Engineer: A phenylalanine on one of the target's helices sits amid this site. The target is a Streptomyces VapC family toxin, from a type II toxin-antitoxin system.

Target: MRVLLDHTCIRALAEGDDFLNGLYVEASYGHAEIVIPALSATVADRDKPGAGADILGRRFTTVADFTHAHALVAGSWRQADWRILHPAAALIVARQTGDDAALLSLDTDLYAGTGVSPLNPMSS

Starting minibinder: MKFTKKEMKEFLKMIASSDNKRLAKIAKEIIKELEESKSGDSENAETMFKLLLIFYRYYKRRKK

Computed backbone of the complex, before any changes:
């Protein structure tokens, strides 16, 4: 199963969130594949310096490029926040190709108008 | 792994009533997604459920 992290989760993982560290541990056992949209690492680094660089250097993650297929999907959204274009498009494209994929976000309201409903792993 | 909607709701209700507040909140969010899903939206709820199982397995391994 592929688990995409957006900038909010990348930042939270860099800050030591227990749930997201637990997911990373499970990825190290091969129970999940953590997928980092490259542009989400950029957003995270701008929000918390070093958070993006940290996630991009980790062993048990996969970095996804922003492709023209992602661009076509994201281009259909008129008012979507620029920070979530990559993770939202990546989820849609992954599911269109039959991949078993989910998206985590601490700010699920950002995805309004995309047709994507991320899971918030936080209690608050 | 395949679960019926009923099987998913039964497990989610058990987790929602547990003393782990973070897992319980996630379980409640997934129940809401299952109940609000339109035809064709079951995929999102099913992937969220698989994620919950990953988190549950992690916490169960940490507990003695």
């Amino acid at each position: 199963m592929r688990v995409l992290l957006d900038h909010t989760c990348i930042r939270a993982l860099a800050e030591g969130d227990d749930f997201l560290n637990g997911l990373y541990v499970e990825a190290s056992y091969g129970h999940a594949e953590i997928v980092i949209p490259a542009l989400s690492a950029t957003v995270a680094d701008r929000d918390k310096p070093g958070a993006g660089a940290d996630i991009l250097g980790r062993r048990f993650t996969t970095v996804a490029d922003f492709t023209h297929a992602h661009a076509l999907v994201a281009g259909s959204w008129r008012q979507a926040d620029w920070r979530i274009l990559h993770p939202a498009a990546a989820l849609i494209v992954a599911r269109q190709t039959g991949d078993d994929a989910a998206l985590l976000s601490l700010d699920t309201d950002l995805y309004a108008g995309t047709g994507v409903s991320p899971l918030n792993p936080m209690s608050s | 792994m395949k679960f019926t909607k009923k099987e998913m709701k039964e497990f989610l209700k058990m987790i929602a009533s547990s003393d782990n507040k973070r897992l319980a909140k996630i379980a409640k969010e997934i129940i809401k997604e299952l109940e609000e899903s339109k035809s064709g939206d079951s995929e999102n709820a099913e992937t969220m459920f698989k994620l919950l199982l990953i988190f549950y397995r992690y916490y169960k391994r940490r507990k003695k």

Analyst: That is target Phe19, which the binder's second and third helices both touch. All structures and binding outcomes here are computed, not measured.

Engineer: What about binder Ile26Val, in the second helix?

Analyst: Ile26 touches target Phe19, Leu119 and Pro121. Predicted binding is essentially unchanged. Valine keeps only Leu119, so the other contacts seem dispensable here.

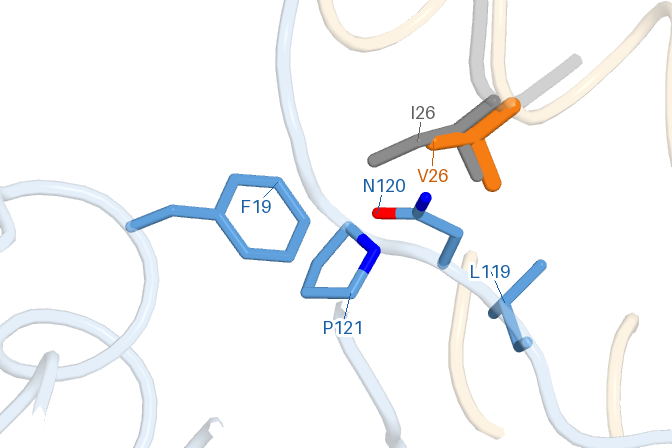
Ile26Val near target Phe19, Leu119 and Pro121, with the old side chain gray, the new orange and target residues blue. Only one of the repeated predictions is pictured each time, with dashes for its possible hydrogen bonds; the description keeps to bonds found in a majority of the models.

Engineer: And Arg62Lys, in the third helix?

Analyst: Arg62 forms a salt bridge with target Asp18. Predicted affinity holds level. Lysine finds no lasting partner, suggesting the bridge contributes little.

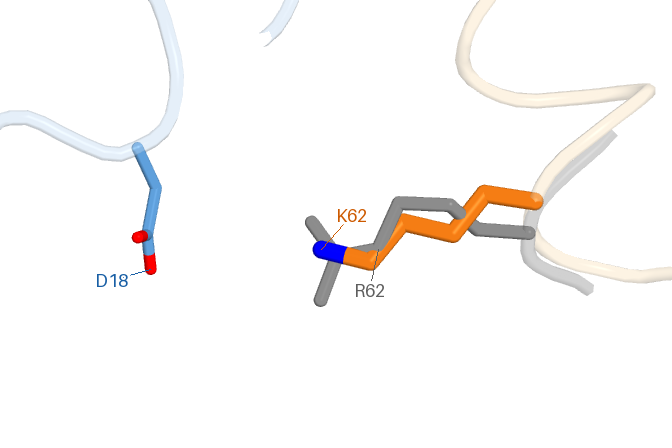
Arg62Lys near target Asp18.

Engineer: What does Arg57His do?

Analyst: Arg57, on the same helix, has no stable target contact. Predicted binding stays about the same, and histidine is equally unengaged.

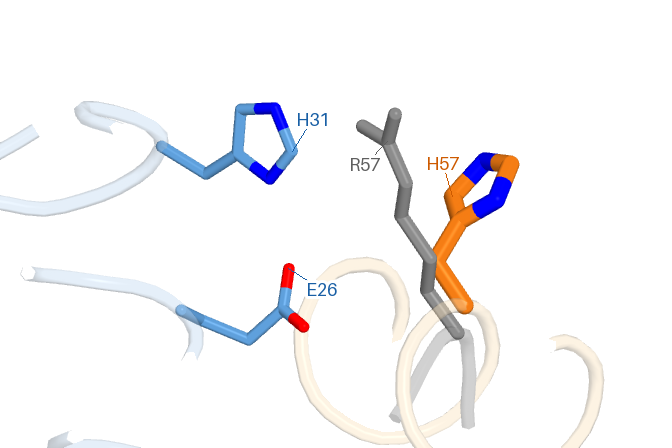
Arg57His near target Glu26 and His31.

Engineer: How about Leu51Met?

Analyst: Leu51 extends from the third helix into a hydrophobic patch of target Met1, Val3, Ala102, Leu104 and Leu119. The substitution is predicted to weaken binding. The mutant cannot be placed reliably; perhaps the longer, unbranched methionine fits poorly.

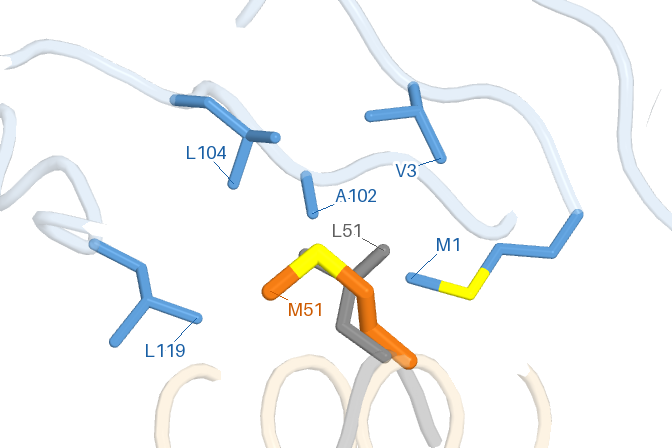
Leu51Met among target Met1, Val3, Ala102, Leu104 and Leu119.

Engineer: And Arg57Tyr?

Analyst: This replaces the same unpartnered arginine. Predicted binding is effectively unchanged. Tyrosine makes no lasting contact either, which probably explains the tolerance.

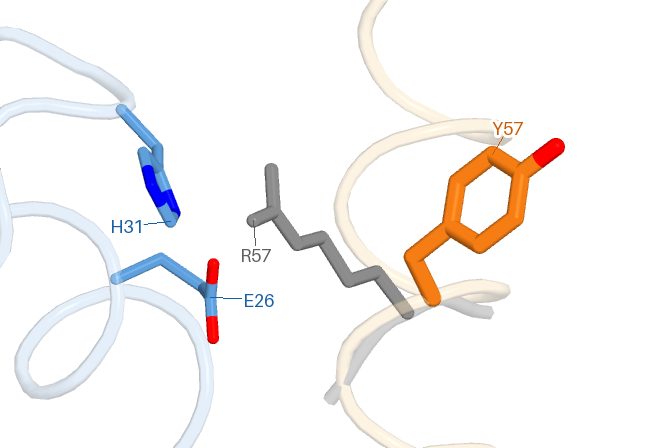
Arg57Tyr near target Glu26 and His31.

Engineer: What of Phe55Gln with Tyr58Phe?

Analyst: In the third helix, Phe55 meets target Phe19, while Tyr58 lies along target Gly22, Val25 and Glu26. Predicted affinity falls, and the binding geometry is uncertain. Losing the ring at 55 or the hydroxyl at 58 could be responsible.

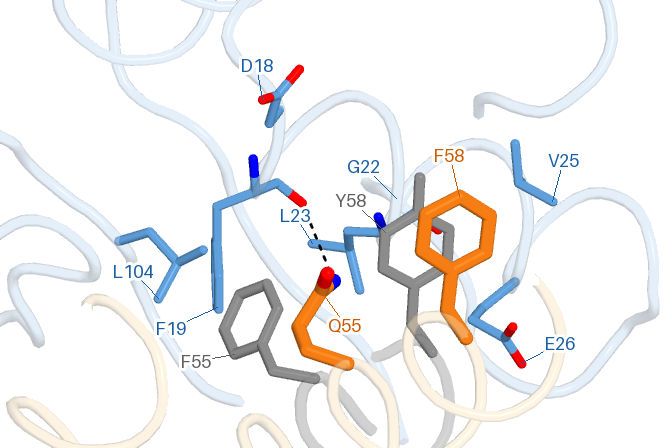
Phe55Gln and Tyr58Phe near target Phe19, Gly22, Val25 and Glu26.

Engineer: Leu23Tyr together with Arg62Tyr?

Analyst: Leu23, in the binder's second helix, touches target Phe19, and Arg62 pairs with target Asp18. Predicted binding is reduced. No dependable arrangement emerges, so crowding near Phe19 is only a guess, and neither substitution can be singled out.

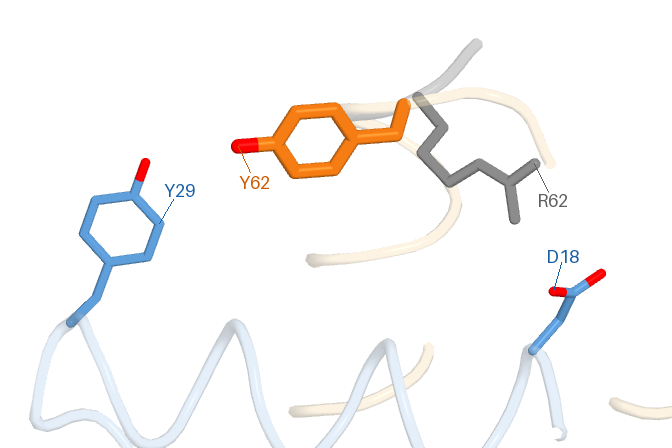
Arg62Tyr near target Asp18 and Tyr29.

Engineer: What happens with Lys25Asn?

Analyst: Lys25, in the second helix, rests against target Ser123. Predicted affinity barely moves. Asparagine hydrogen-bonds to that serine's backbone and reaches target Ser124, but binder Glu43 loses its salt bridge to target Arg95, possibly offsetting the gain.

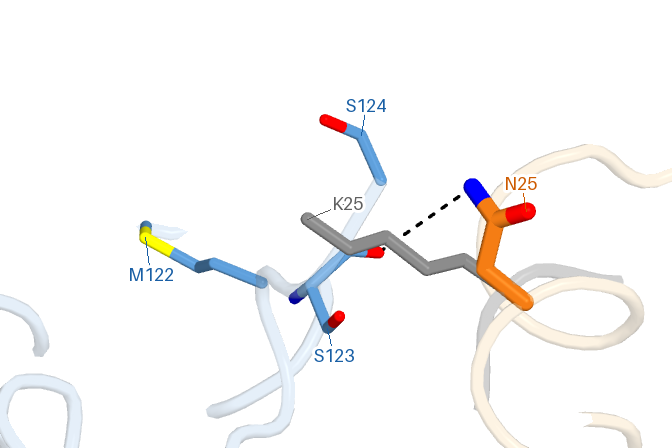
Lys25Asn beside target Met122, Ser123 and Ser124.

Engineer: And Leu23His with Leu51Phe?

Analyst: These binder leucines touch target Phe19 and the hydrophobic patch, respectively. The pair is predicted to weaken binding. The mutant's position is unresolved; either a polar histidine or a bulky ring might disturb these nonpolar contacts.

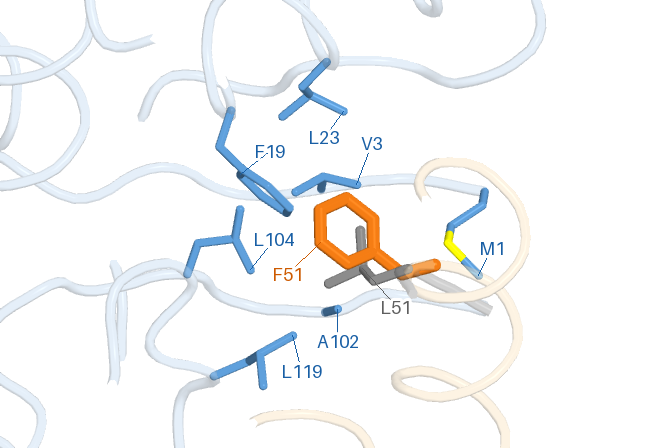
Leu51Phe near target Met1, Val3, Leu104 and Leu119.

Engineer: What about Phe55Tyr?

Analyst: Phe55 lies against target Phe19. Predicted binding is improved, and this mutant replaces the starting design as the current lead. Tyrosine retains Phe19, touches target Gly22 and hydrogen-bonds to target Asp18. Its hydroxyl plausibly adds a polar partner without sacrificing aromatic contact.

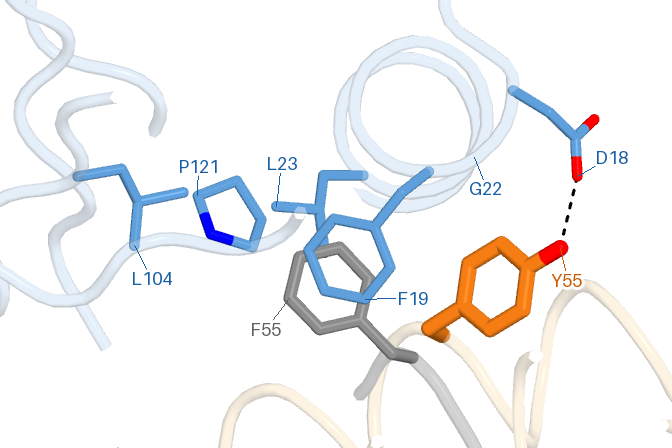
Phe55Tyr beside target Asp18, Phe19 and Gly22.

Engineer: And Leu51Phe alone, on that lead?

Analyst: Here Leu51 contacts target Met1 and Val3. Predicted affinity falls sharply. No trustworthy complex results, but the ring is probably too large for the space.

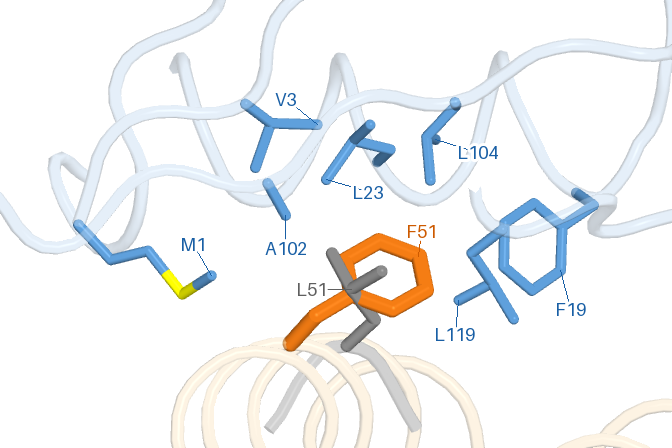
Leu51Phe among target Met1, Val3, Phe19 and Leu104.

Engineer: How do Arg61Leu and Arg62Gln fare together?

Analyst: Arg61 pairs with target Glu26 and touches target Tyr29, while Arg62 pairs with target Asp18. Predicted binding is reduced, with the placement unclear. Removing both positive charges may poorly suit this acidic surface, though their separate effects are unknown.

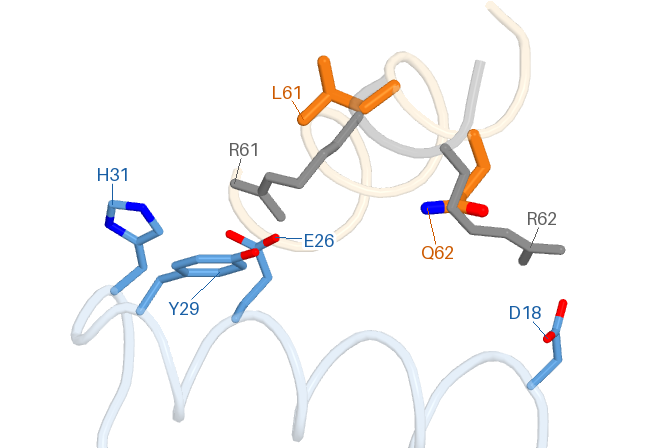
Arg61Leu and Arg62Gln near target Asp18, Glu26 and Tyr29.

Engineer: What about Lys25Arg with Thr47Ala?

Analyst: In the current lead, Lys25 hydrogen-bonds to target Ser123's backbone, and third-helix Thr47 touches target Met1 and Ala102. Predicted affinity rises greatly, so both substitutions are carried forward. Arginine hydrogen-bonds to the backbone of target Asn120 and Met122, while alanine keeps only Ala102. The Tyr55 and Arg62 links to target Asp18 disappear. Arginine may secure the target's tail, or alanine may let the helix settle closer; the credit cannot be divided.

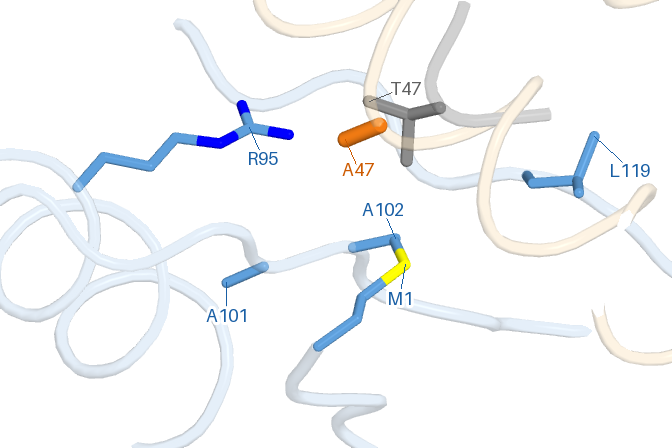
Thr47Ala near target Met1, Ala101 and Ala102.

Engineer: And Glu29Asp with Tyr58Pro?

Analyst: Second-helix Glu29 touches target Leu119 and hydrogen-bonds to target Asn120's backbone. Tyr58 covers target Gly22, Val25 and Glu26. Predicted binding is greatly reduced. The shorter aspartate only grazes Asn120, and proline retains just Glu26. Proline also tends to disrupt helices, but either substitution could contribute.

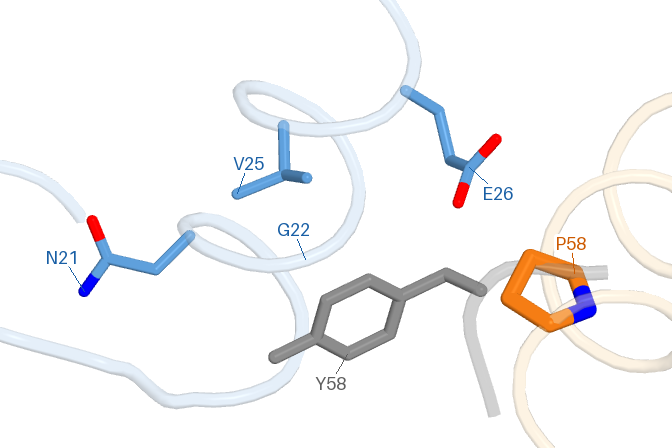
Tyr58Pro beside target Gly22, Val25 and Glu26.

Engineer: What do Arg25Ala and Asn44Asp do together?

Analyst: Arg25 bonds to the backbone of target Asn120 and Met122. Third-helix Asn44 hydrogen-bonds to target Arg95 and the backbone of target Ser117. The pair is predicted to weaken binding substantially. Alanine loses arginine's hydrogen bonds and touches target Ser123 and Ser124, while aspartate keeps the Ser117 bond and forms a salt bridge with Arg95. Losing the hold on the tail may outweigh that bridge, though neither substitution is isolated.

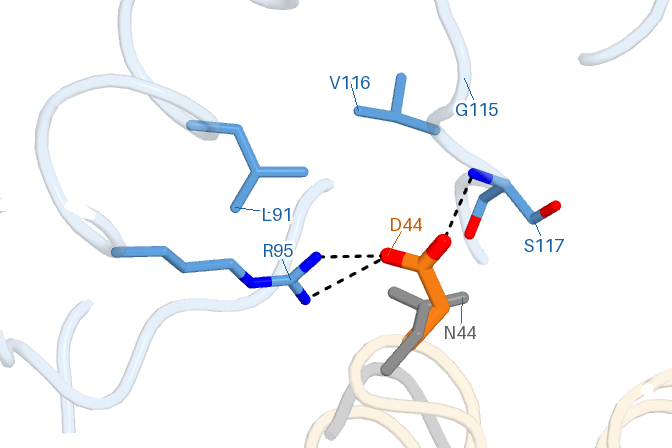
Asn44Asp near target Arg95 and Ser117.

Engineer: How about Ser37Ala?

Analyst: Ser37 sits in a binder loop with no regular target contact. Predicted binding is practically unchanged. Alanine likewise stays clear, presumably too distant to matter.

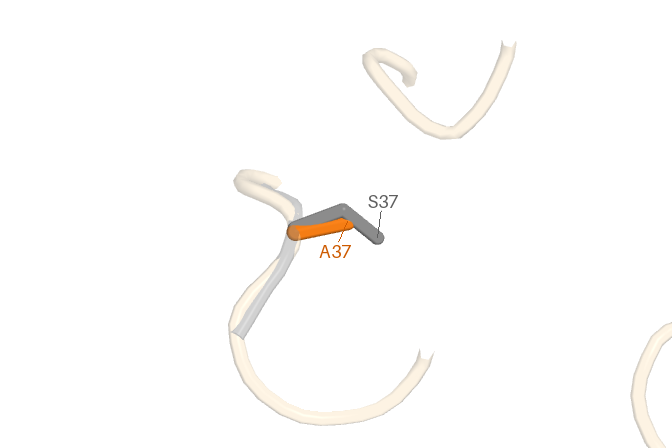
Ser37Ala, with no target residue close enough to draw.

Engineer: And Leu51Val?

Analyst: Leu51 now touches target Met1, Val3, Phe19, Leu23 and Leu104. The substitution is predicted to strengthen binding and joins the current lead. Valine gives up Met1 and Val3, keeps the others and adds target Leu119. Binder Ile54 reaches target Leu23, Arg57 meets target Glu26, and Tyr55 regains target Asp18. Given the methionine and phenylalanine results, a compact side chain probably seats the helix better.

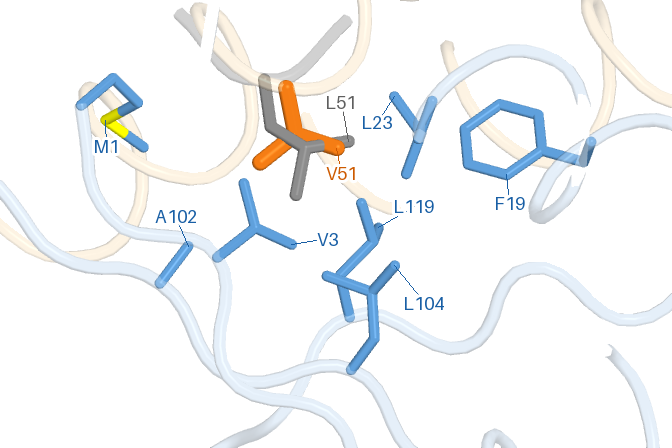
Leu51Val among target Phe19, Leu23, Leu104 and Leu119.

Engineer: What happens with Met48Lys?

Analyst: Met48, in the third helix, leans on target Leu119. Predicted affinity stays level. Lysine keeps that contact and hydrogen-bonds to target Ser117 and the backbone of target Pro118. Several second-helix contacts with the tail vanish, perhaps cancelling the benefit.

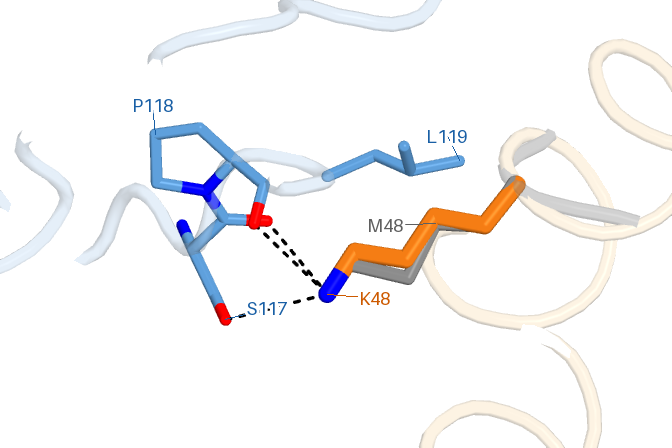
Met48Lys beside target Ser117, Pro118 and Leu119.

Engineer: And Arg62Ser?

Analyst: In the current lead, Arg62 again pairs with target Asp18. Predicted binding is about unchanged. Serine makes no persistent contact, so, as with lysine, the bridge looks optional.

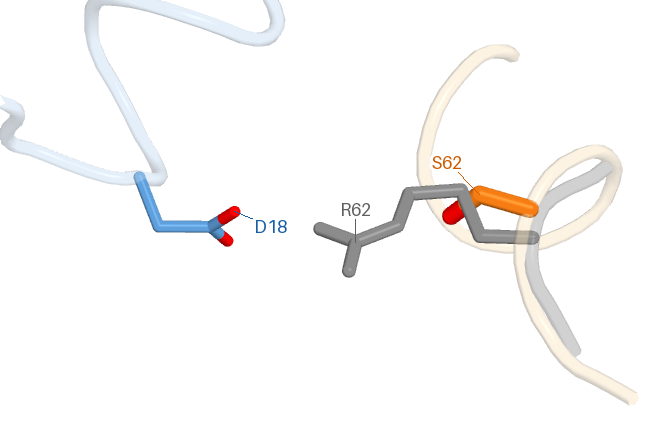
Arg62Ser near target Asp18.

Engineer: Which design is best overall?

Analyst: The one carrying Lys25Arg, Thr47Ala, Leu51Val and Phe55Tyr. Its predicted binding is greatly improved over the start, and its interface is modelled with confidence.

Final minibinder: MKFTKKEMKEFLKMIASSDNKRLARIAKEIIKELEESKSGDSENAEAMFKVLLIYYRYYKRRKK

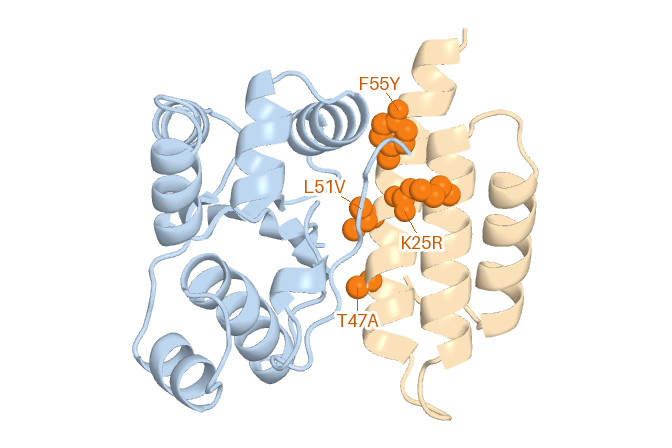
The final complex, with the target pale blue, the binder pale orange and side chains differing from the start as orange spheres.

Engineer: So what does this target want from a binder?

Analyst: The predictions favor a compact hydrophobic residue at binder position 51, facing target Phe19, Leu23, Leu104 and Leu119. They favor tyrosine at 55, touching target Phe19 and within reach of Asp18. Arginine at 25, bonding to the target's tail backbone, is favored together with alanine at 47, against target Ala102.

Binder Leu23, Glu29, Asn44, Tyr58 and Arg61 supply further nonpolar and polar contacts and seem worth keeping, although each is replaced only in paired substitutions. Positions 37, 57 and 62 tolerate the single substitutions tried, as do 26 and 48. The predictions argue against methionine or phenylalanine at 51 and, less directly, against proline in the third helix or removing both positive charges at 61 and 62.